Biochemist: The target is a type-5 uracil-DNA glycosylase: MDKLSQFEETIPSCRLCPRLVTFREKVVPKPKFEDETYWRKPVPGFGDTKGWLLILGLAPAPHGGNRTGRLFTGDLSAKFLINALYETGFANQRTSEYRNDGLILTGCFMTAVVKCVPPNNKPLPKEVLVCSSTYLHKEISLLKNLKAVLCLGHLAYDAYFSYMRTIGEFKKVPFKFGLKVSFDAYPKLYASYHPSPQNTNTGKLKSEDFIHLLERIKSDRKTLI

The starting design is a 63-residue minibinder: MFTEKEKREALRQFSLAHQALLDDFLAKGGTKENEEEFRQKTHKLADLLSEENYEEMYEFIKQ

Predicted structure:
């Protein structure tokens, strides 16, 4: 088992953030899921540990990752993201319903800045800092083939940029959809809106625009030396 | 009050100190008792950084 996979196995036992531990354990199931046993633990990263693209979200959703134990699994955000990954050749299927549903990612690895579901989908700045410093930074270092990072939303982008500032001097570029920042000797940095229902149901983030962004990331990799 | 260079240096020192605390916690076996010490120290560092209380953070790191 590779080093990243071994490291990911340490994540579910974490209890560093008392507010998040309490919340994840107390999430009330939706009626349609009332007979299920929710995961209620920190959610590890998922995908191709030899991948070249990191897809970075903010945190597990209460009835997605906090229910299923796999990021972007079992909710509307998952449906949007995984369909786009299928259309662009990163996923073998369009759906993401449960940990053992046959989904395989090729070329990309997915993780979150904060591993526990936060109240109102808003982790505290201290929780972001502690969790990313404990897990995300190590996950990034163990992705030995990493060439690109796609941050999903402003907070994930800020957290990734904060990591970059710990290893070098980088001028912050303002967040926007479709952002691309190239750093010499480092992975290319891209940003998108988070595929939350608030963004996808309103048309702020359209599936075609997200697919086009993924295709651009693939095209840019082909010109990467 | 602080320059961008000073803020980045504080963040860098936080990262190094945090990694040292994590390494120590793991070397001690990651027990429930040792987890509490790691948690308290990590949160203290994070509070000091967030409050831009860099002088106290650097003193805490020396302990």
């Amino acid at each position: 088992m590779d080093k990243l996979s071994q490291f990911e196995e340490t994540i579910p036992s974490c209890r560093l953030c008392p507010r998040l531990v309490t919340f994840r354990e107390k999430v009330v199931p939706k009626p349609k899921f009332e007979d299920e046993t929710y995961w209620r633990k920190p959610v590890p990263g998922f995908g191709d540990t030899k991948g070249w693209l990191l897809i970075l979200g903010l945190a597990p959703a209460p009835h997605g990752g906090n229910r299923t134990g796999r990021l972007f699994t079992g909710d509307l955000s998952a449906k949007f993201l995984i369909n786009a990954l299928y259309e662009t050749g990163f996923a073998n299927q369009r759906t993401s319903e449960y940990r053992n549903d046959g989904l395989i990612l090729t070329g990309c690895f997915m993780t979150a800045v904060v591993k526990c579901v936060p109240p109102n989908n808003k982790p505290l700045p201290k929780e972001v800092l502690v969790c990313s410093s404990t897990y995300l930074h190590k996950e990034i270092s163990l992705l030995k083939n990493l060439k690109a990072v796609l941050c999903l939303g402003h907070l994930a982008y800020d957290a990734y940029f904060s990591y970059m500032r710990t290893i070098g001097e980088f001028k912050k570029v303002p967040f926007k959809f479709g952002l691309k920042v190239s750093f010499d000797a480092y992975p290319k940095l891209y940003a998108s809106y988070h595929p939350s229902p608030q963004n996808t149901n309103t048309g702020k983030l359209k599936s075609e625009d997200f697919i086009h962004l993924l295709e651009r990331i693939k095209s840019d990799r082909k010109t990467l030396i | 009050m602080f320059t961008e260079k000073e803020k980045r240096e504080a963040l860098r020192q936080f990262s190094l100190a945090h990694q040292a605390l994590l390494d120590d916690f793991l070397a001690k076996g990651g027990t429930k008792e040792n987890e509490e010490e790691f948690r308290q120290k990590t949160h203290k560092l994070a509070d000091l950084l967030s409050e831009e209380n860099y002088e106290e953070m650097y003193e805490f790191i020396k302990q």

Where do they meet?

Structural biologist: Binder helix 1 lies along a helical surface of the target that includes L129, S133, T134, R165 and T166. Helix 2 covers the target's K126, L129 and V130 and reaches a loop carrying L16 and P18. Nothing here is measured: all structures and effects on binding are computed predictions.

Biochemist: Each mutant is compared with the reference, the best design so far. What does F14K do in helix 1?

Structural biologist: It ranks far lower than the start. F14 rests against the target's L129 and S133, and the mutant cannot be placed on the target with confidence. Burying a charge beside a leucine is probably costly.

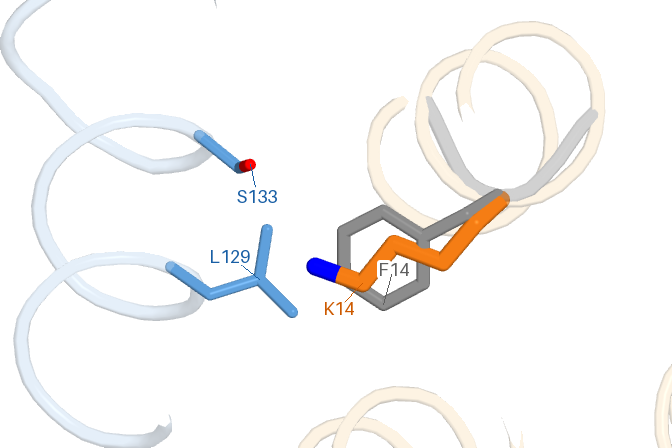
F14K laid onto the reference pose near target L129 and S133, with the old side chain gray, the new one orange and target residues blue. Dashes in these pictures mark polar contacts in a single prediction; the description keeps to bonds found in a majority of the models.

Biochemist: And E35L, in helix 2?

Structural biologist: That is predicted to weaken binding greatly. E35 only grazes the target's S13 and R15, yet the mutant has no reliable pose. Such light contact does not explain so large a loss.

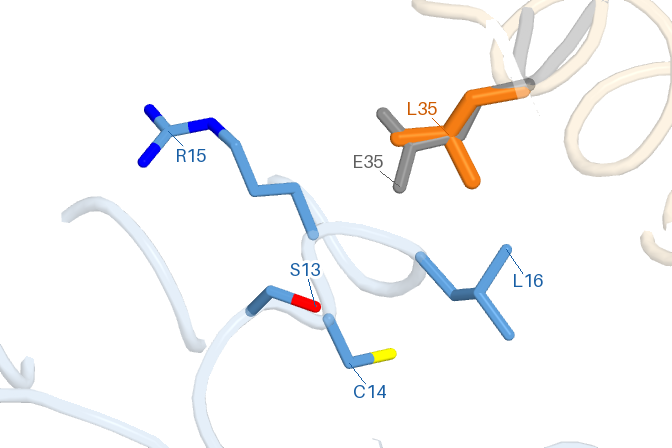
E35L laid onto the reference pose, beside target S13, C14, R15 and L16.

Biochemist: How does A46T fare?

Structural biologist: It is expected to hurt. A46, in helix 2, sits against target K126. Threonine also reaches target V130, but the binder's T42 loses V130 and its H43 loses K126. The branched side chain may crowd its neighbours off the surface.

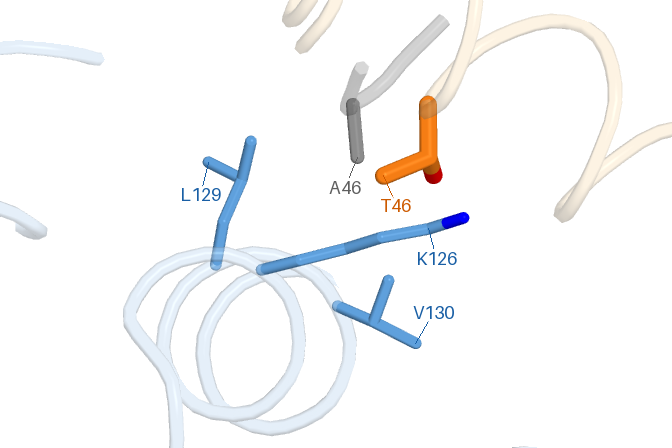
A46T with target K126, L129 and V130.

Biochemist: What about S50M, a turn further along?

Structural biologist: This mutant ranks higher and becomes the reference. Serine hardly reaches target L129, whereas methionine lies against P125, K126 and L129. Its long, flexible, nonpolar chain seems to cover surface that serine leaves bare, outweighing a lost contact between binder T42 and target V130.

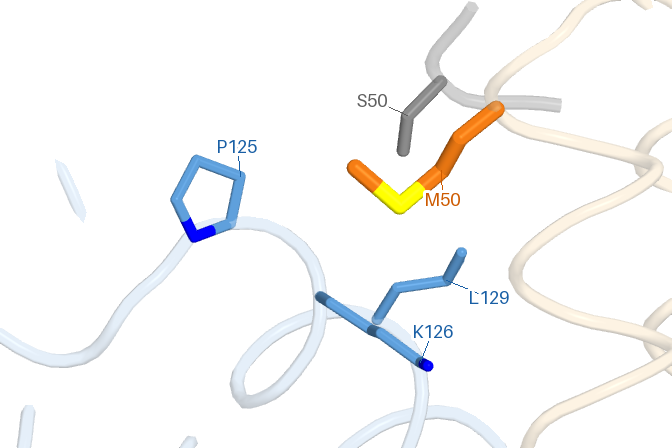
S50M with target P125, K126 and L129.

Biochemist: With M50 in place, what does F14L do?

Structural biologist: It is predicted to be neutral, so F14 stays. Leucine gives up the ring's contacts with target L129 and S133 and finds no steady partner. Elsewhere, binder Q19 and D23 engage target K138 and binder T42 regains V130, while binder E4 and R8 leave target R165 and binder S15 loses a hydrogen bond to target H137. These shifts may cancel.

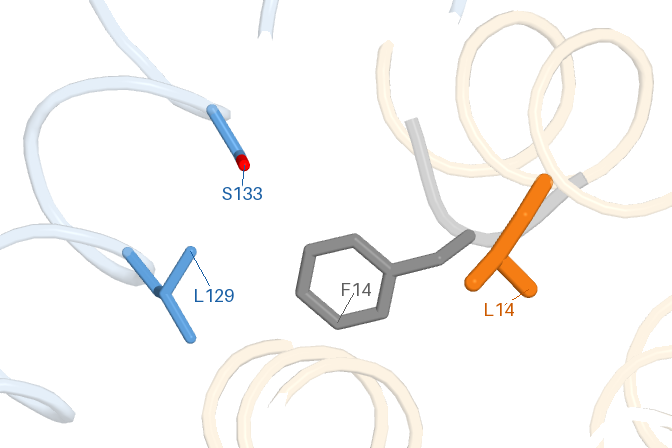
F14L with target L129 and S133.

Biochemist: And its isomer, F14I?

Structural biologist: It also ranks about level and is not kept. Isoleucine has no lasting target contact either. Binder Q19, R39 and H43 pick up target K138, P18 and V130, respectively, while binder E4 and R8 again let go of R165.

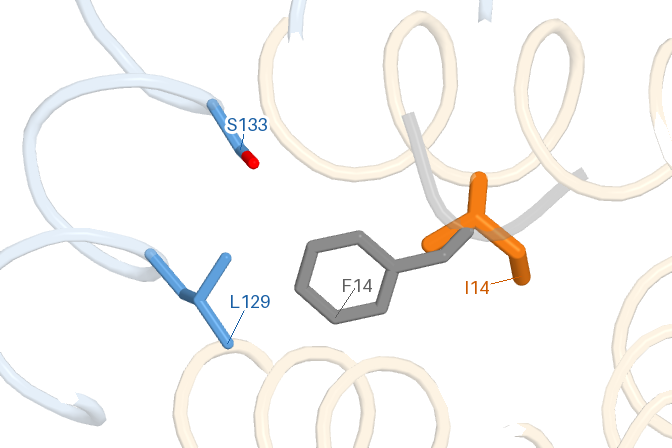
F14I with target L129 and S133.

Biochemist: What happens with F14W?

Structural biologist: It is predicted to bind much more weakly. The binder adopts a different pose, with tryptophan against the target's F7 and Y135 instead of L129 and S133. The larger ring probably does not fit the original space.

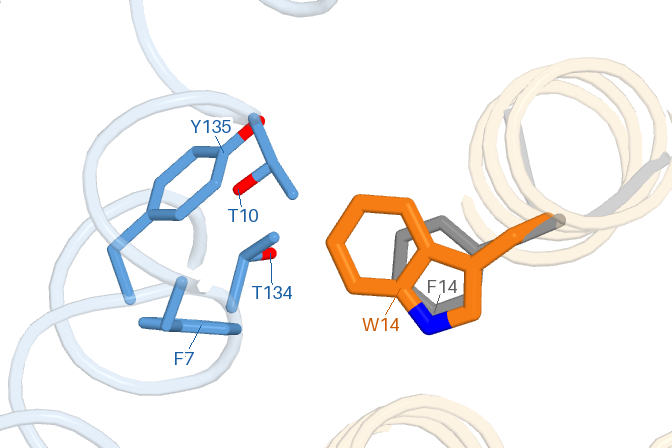
F14W, with the old binder laid onto the new pose, near target F7, T10, T134 and Y135.

Biochemist: Back in helix 2, what about F38Q?

Structural biologist: The mutation is predicted to be beneficial, and it joins M50 in the reference. Both side chains touch target L16. Binder R39 and T42 gain contact with target P18 and V130, while binder L11 and S15 lose target T166. A slimmer, polar residue may let helix 2 settle better against the loop.

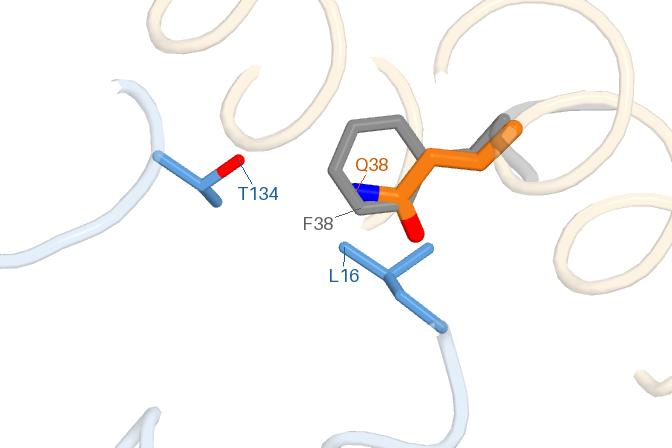
F38Q with target L16 and T134.

Biochemist: And next door, R39V?

Structural biologist: That ranks lower. Arginine lies along the target's L16 and P18 and forms a hydrogen bond to the backbone of R15. Valine keeps only L16, and is probably too short to span the loop.

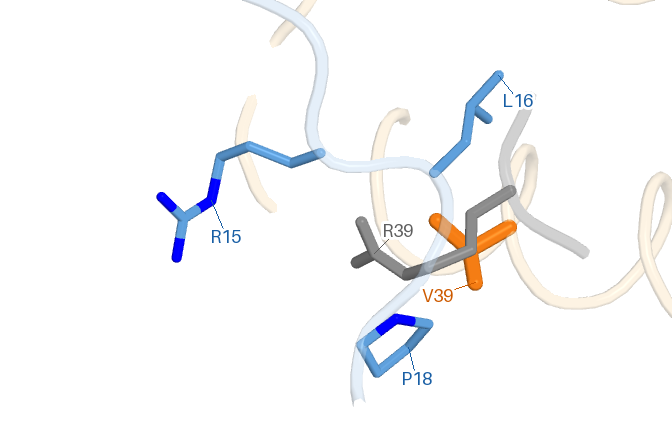
R39V with target R15, L16 and P18.

Biochemist: What does L26A do in helix 1?

Structural biologist: It is predicted to be deleterious. Leucine touches target T10, while alanine has no steady partner. Other contacts shift both ways: binder H18 gains a hydrogen bond to target T134, for instance, and binder S15 loses its bond to H137. The leucine may steady this end of the helix.

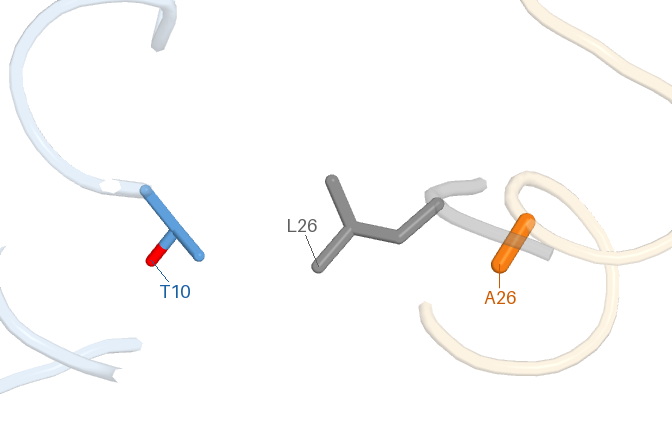
L26A with target T10.

Biochemist: How about E4D, at the other end of that helix?

Structural biologist: Little change is expected, and E4 stays. Either acid forms a salt bridge with target R165. Aspartate also sits close to the like charge of target E169, apparently at little cost.

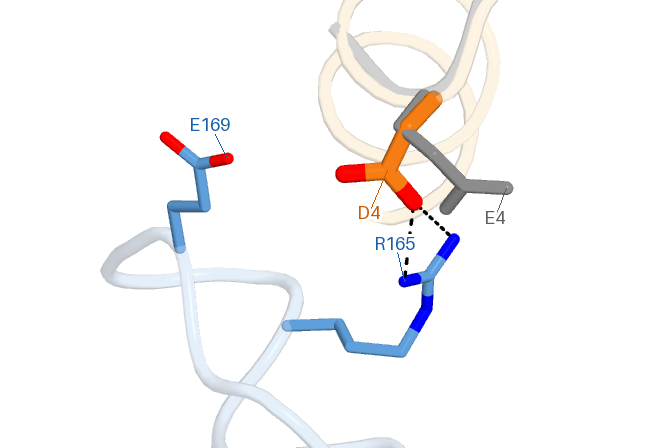
E4D with target R165 and E169.

Biochemist: Returning to position 39, how does R39M compare?

Structural biologist: It ranks about the same as the reference, which keeps R39. Methionine loses the hydrogen bond to the target's R15 backbone but still covers L16 and P18. Taken with valine, this suggests that reach along the loop matters more than the charge or that bond.

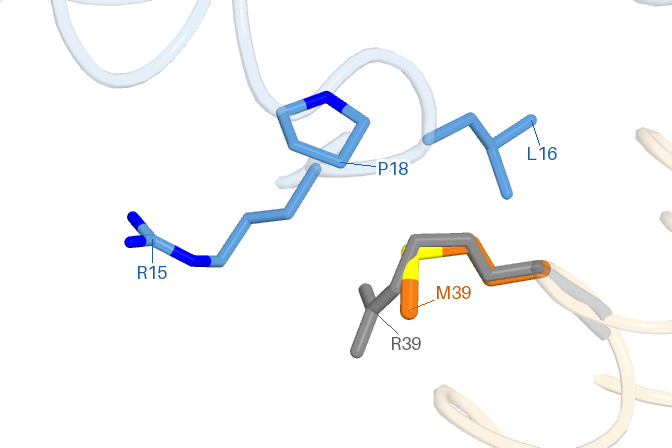
R39M with target R15, L16 and P18.

Biochemist: What does F14L do in the reference carrying Q38 and M50?

Structural biologist: Here it is predicted to strengthen binding, and it is carried forward. Leucine loses target S133 but now holds on to L129. Binder H18 gains target V130, binder T42 gains target L16, and binder L11 moves from target R165 to T166. The same mutation is neutral alongside F38, so its effect depends on position 38. Perhaps Q38 seats the binder so that a smaller side chain fits well here.

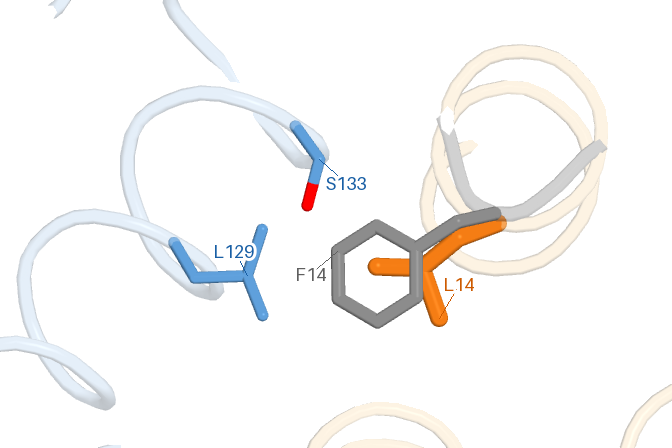
F14L with target L129 and S133.

Biochemist: And H18Q, a turn along helix 1?

Structural biologist: It is predicted to be neutral, so H18 remains. Glutamine keeps the target's S133 and T134 but loses V130. A polar side chain of similar length seems adequate against these hydroxyl-bearing residues.

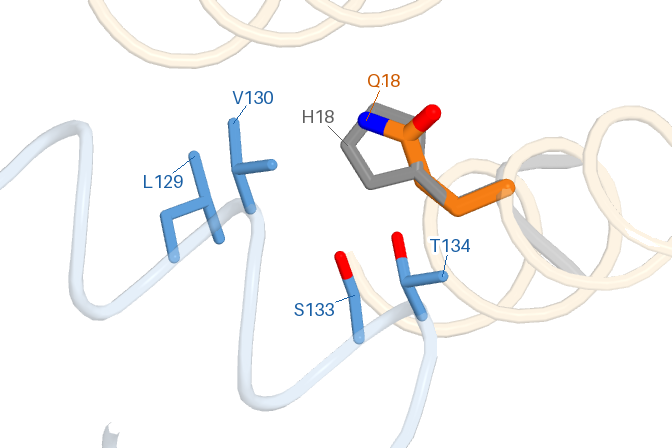
H18Q with target L129, V130, S133 and T134.

Biochemist: What about D47I, in helix 2?

Structural biologist: That is expected to hurt badly. D47 forms a salt bridge with target K126, and no dependable pose emerges for the mutant. Isoleucine cannot pair with the lysine, which may leave a partly covered charge uncompensated.

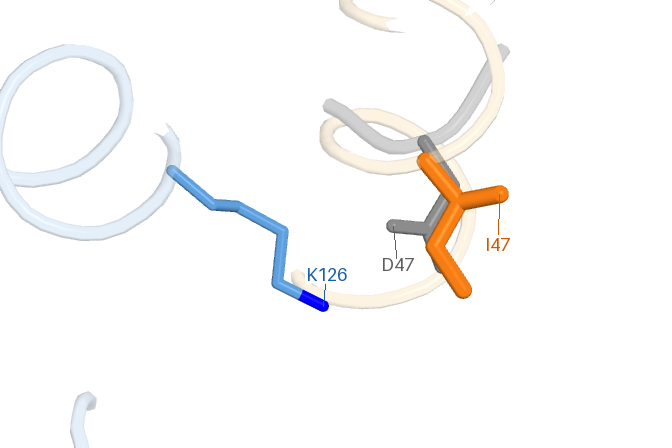
D47I laid onto the reference pose, beside target K126.

Biochemist: And the charge reversal R8E, in helix 1?

Structural biologist: Its rank is essentially unchanged, and it is not adopted. Arginine leans on the target's R165 and E169. Glutamate stays against R165 and forms a salt bridge with it, but loses E169, which may be an even trade.

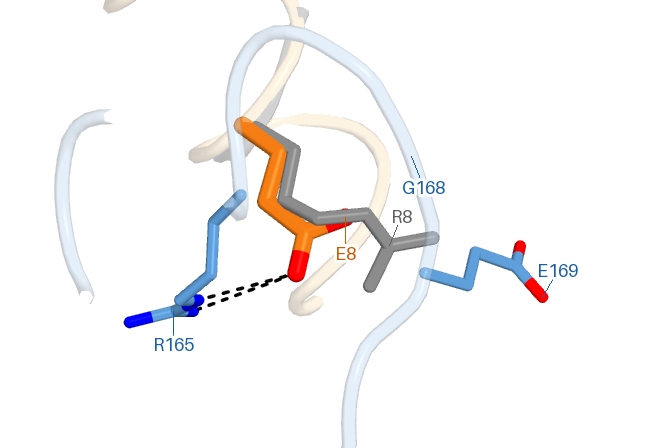
R8E with target R165, G168 and E169.

Biochemist: Which design ranks highest overall?

Structural biologist: The one carrying F14L, F38Q and S50M, which ranks far higher than the start and has a confidently predicted interface: MFTEKEKREALRQLSLAHQALLDDFLAKGGTKENEEEQRQKTHKLADLLMEENYEEMYEFIKQ

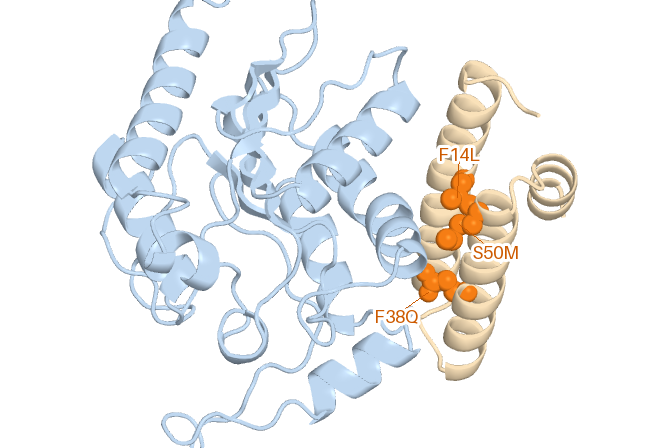
The final complex, with the target pale blue, the binder pale orange and the side chains that differ from the start as orange spheres.

Biochemist: So what does this target want from a binder?

Structural biologist: Around the target's K126 and L129, the predictions favor a small residue at binder position 46, an acid at 47 and a long nonpolar chain at 50. Along the target's L16 loop, they favor glutamine over phenylalanine at 38 and a long side chain, arginine or methionine, at 39. They also favor keeping binder E35, though its contacts do not show why.

On helix 1, they favor leucine at 26 against target T10 and, when Q38 is present, leucine at 14 against target L129. Binder positions 4, 8 and 18 touch the target but tolerate the polar replacements tried. The largest predicted penalties come from lysine or tryptophan at 14 and from replacing the acids at 35 or 47 with branched nonpolar residues. Threonine at 46 and short side chains at 26 or 39 are also best avoided.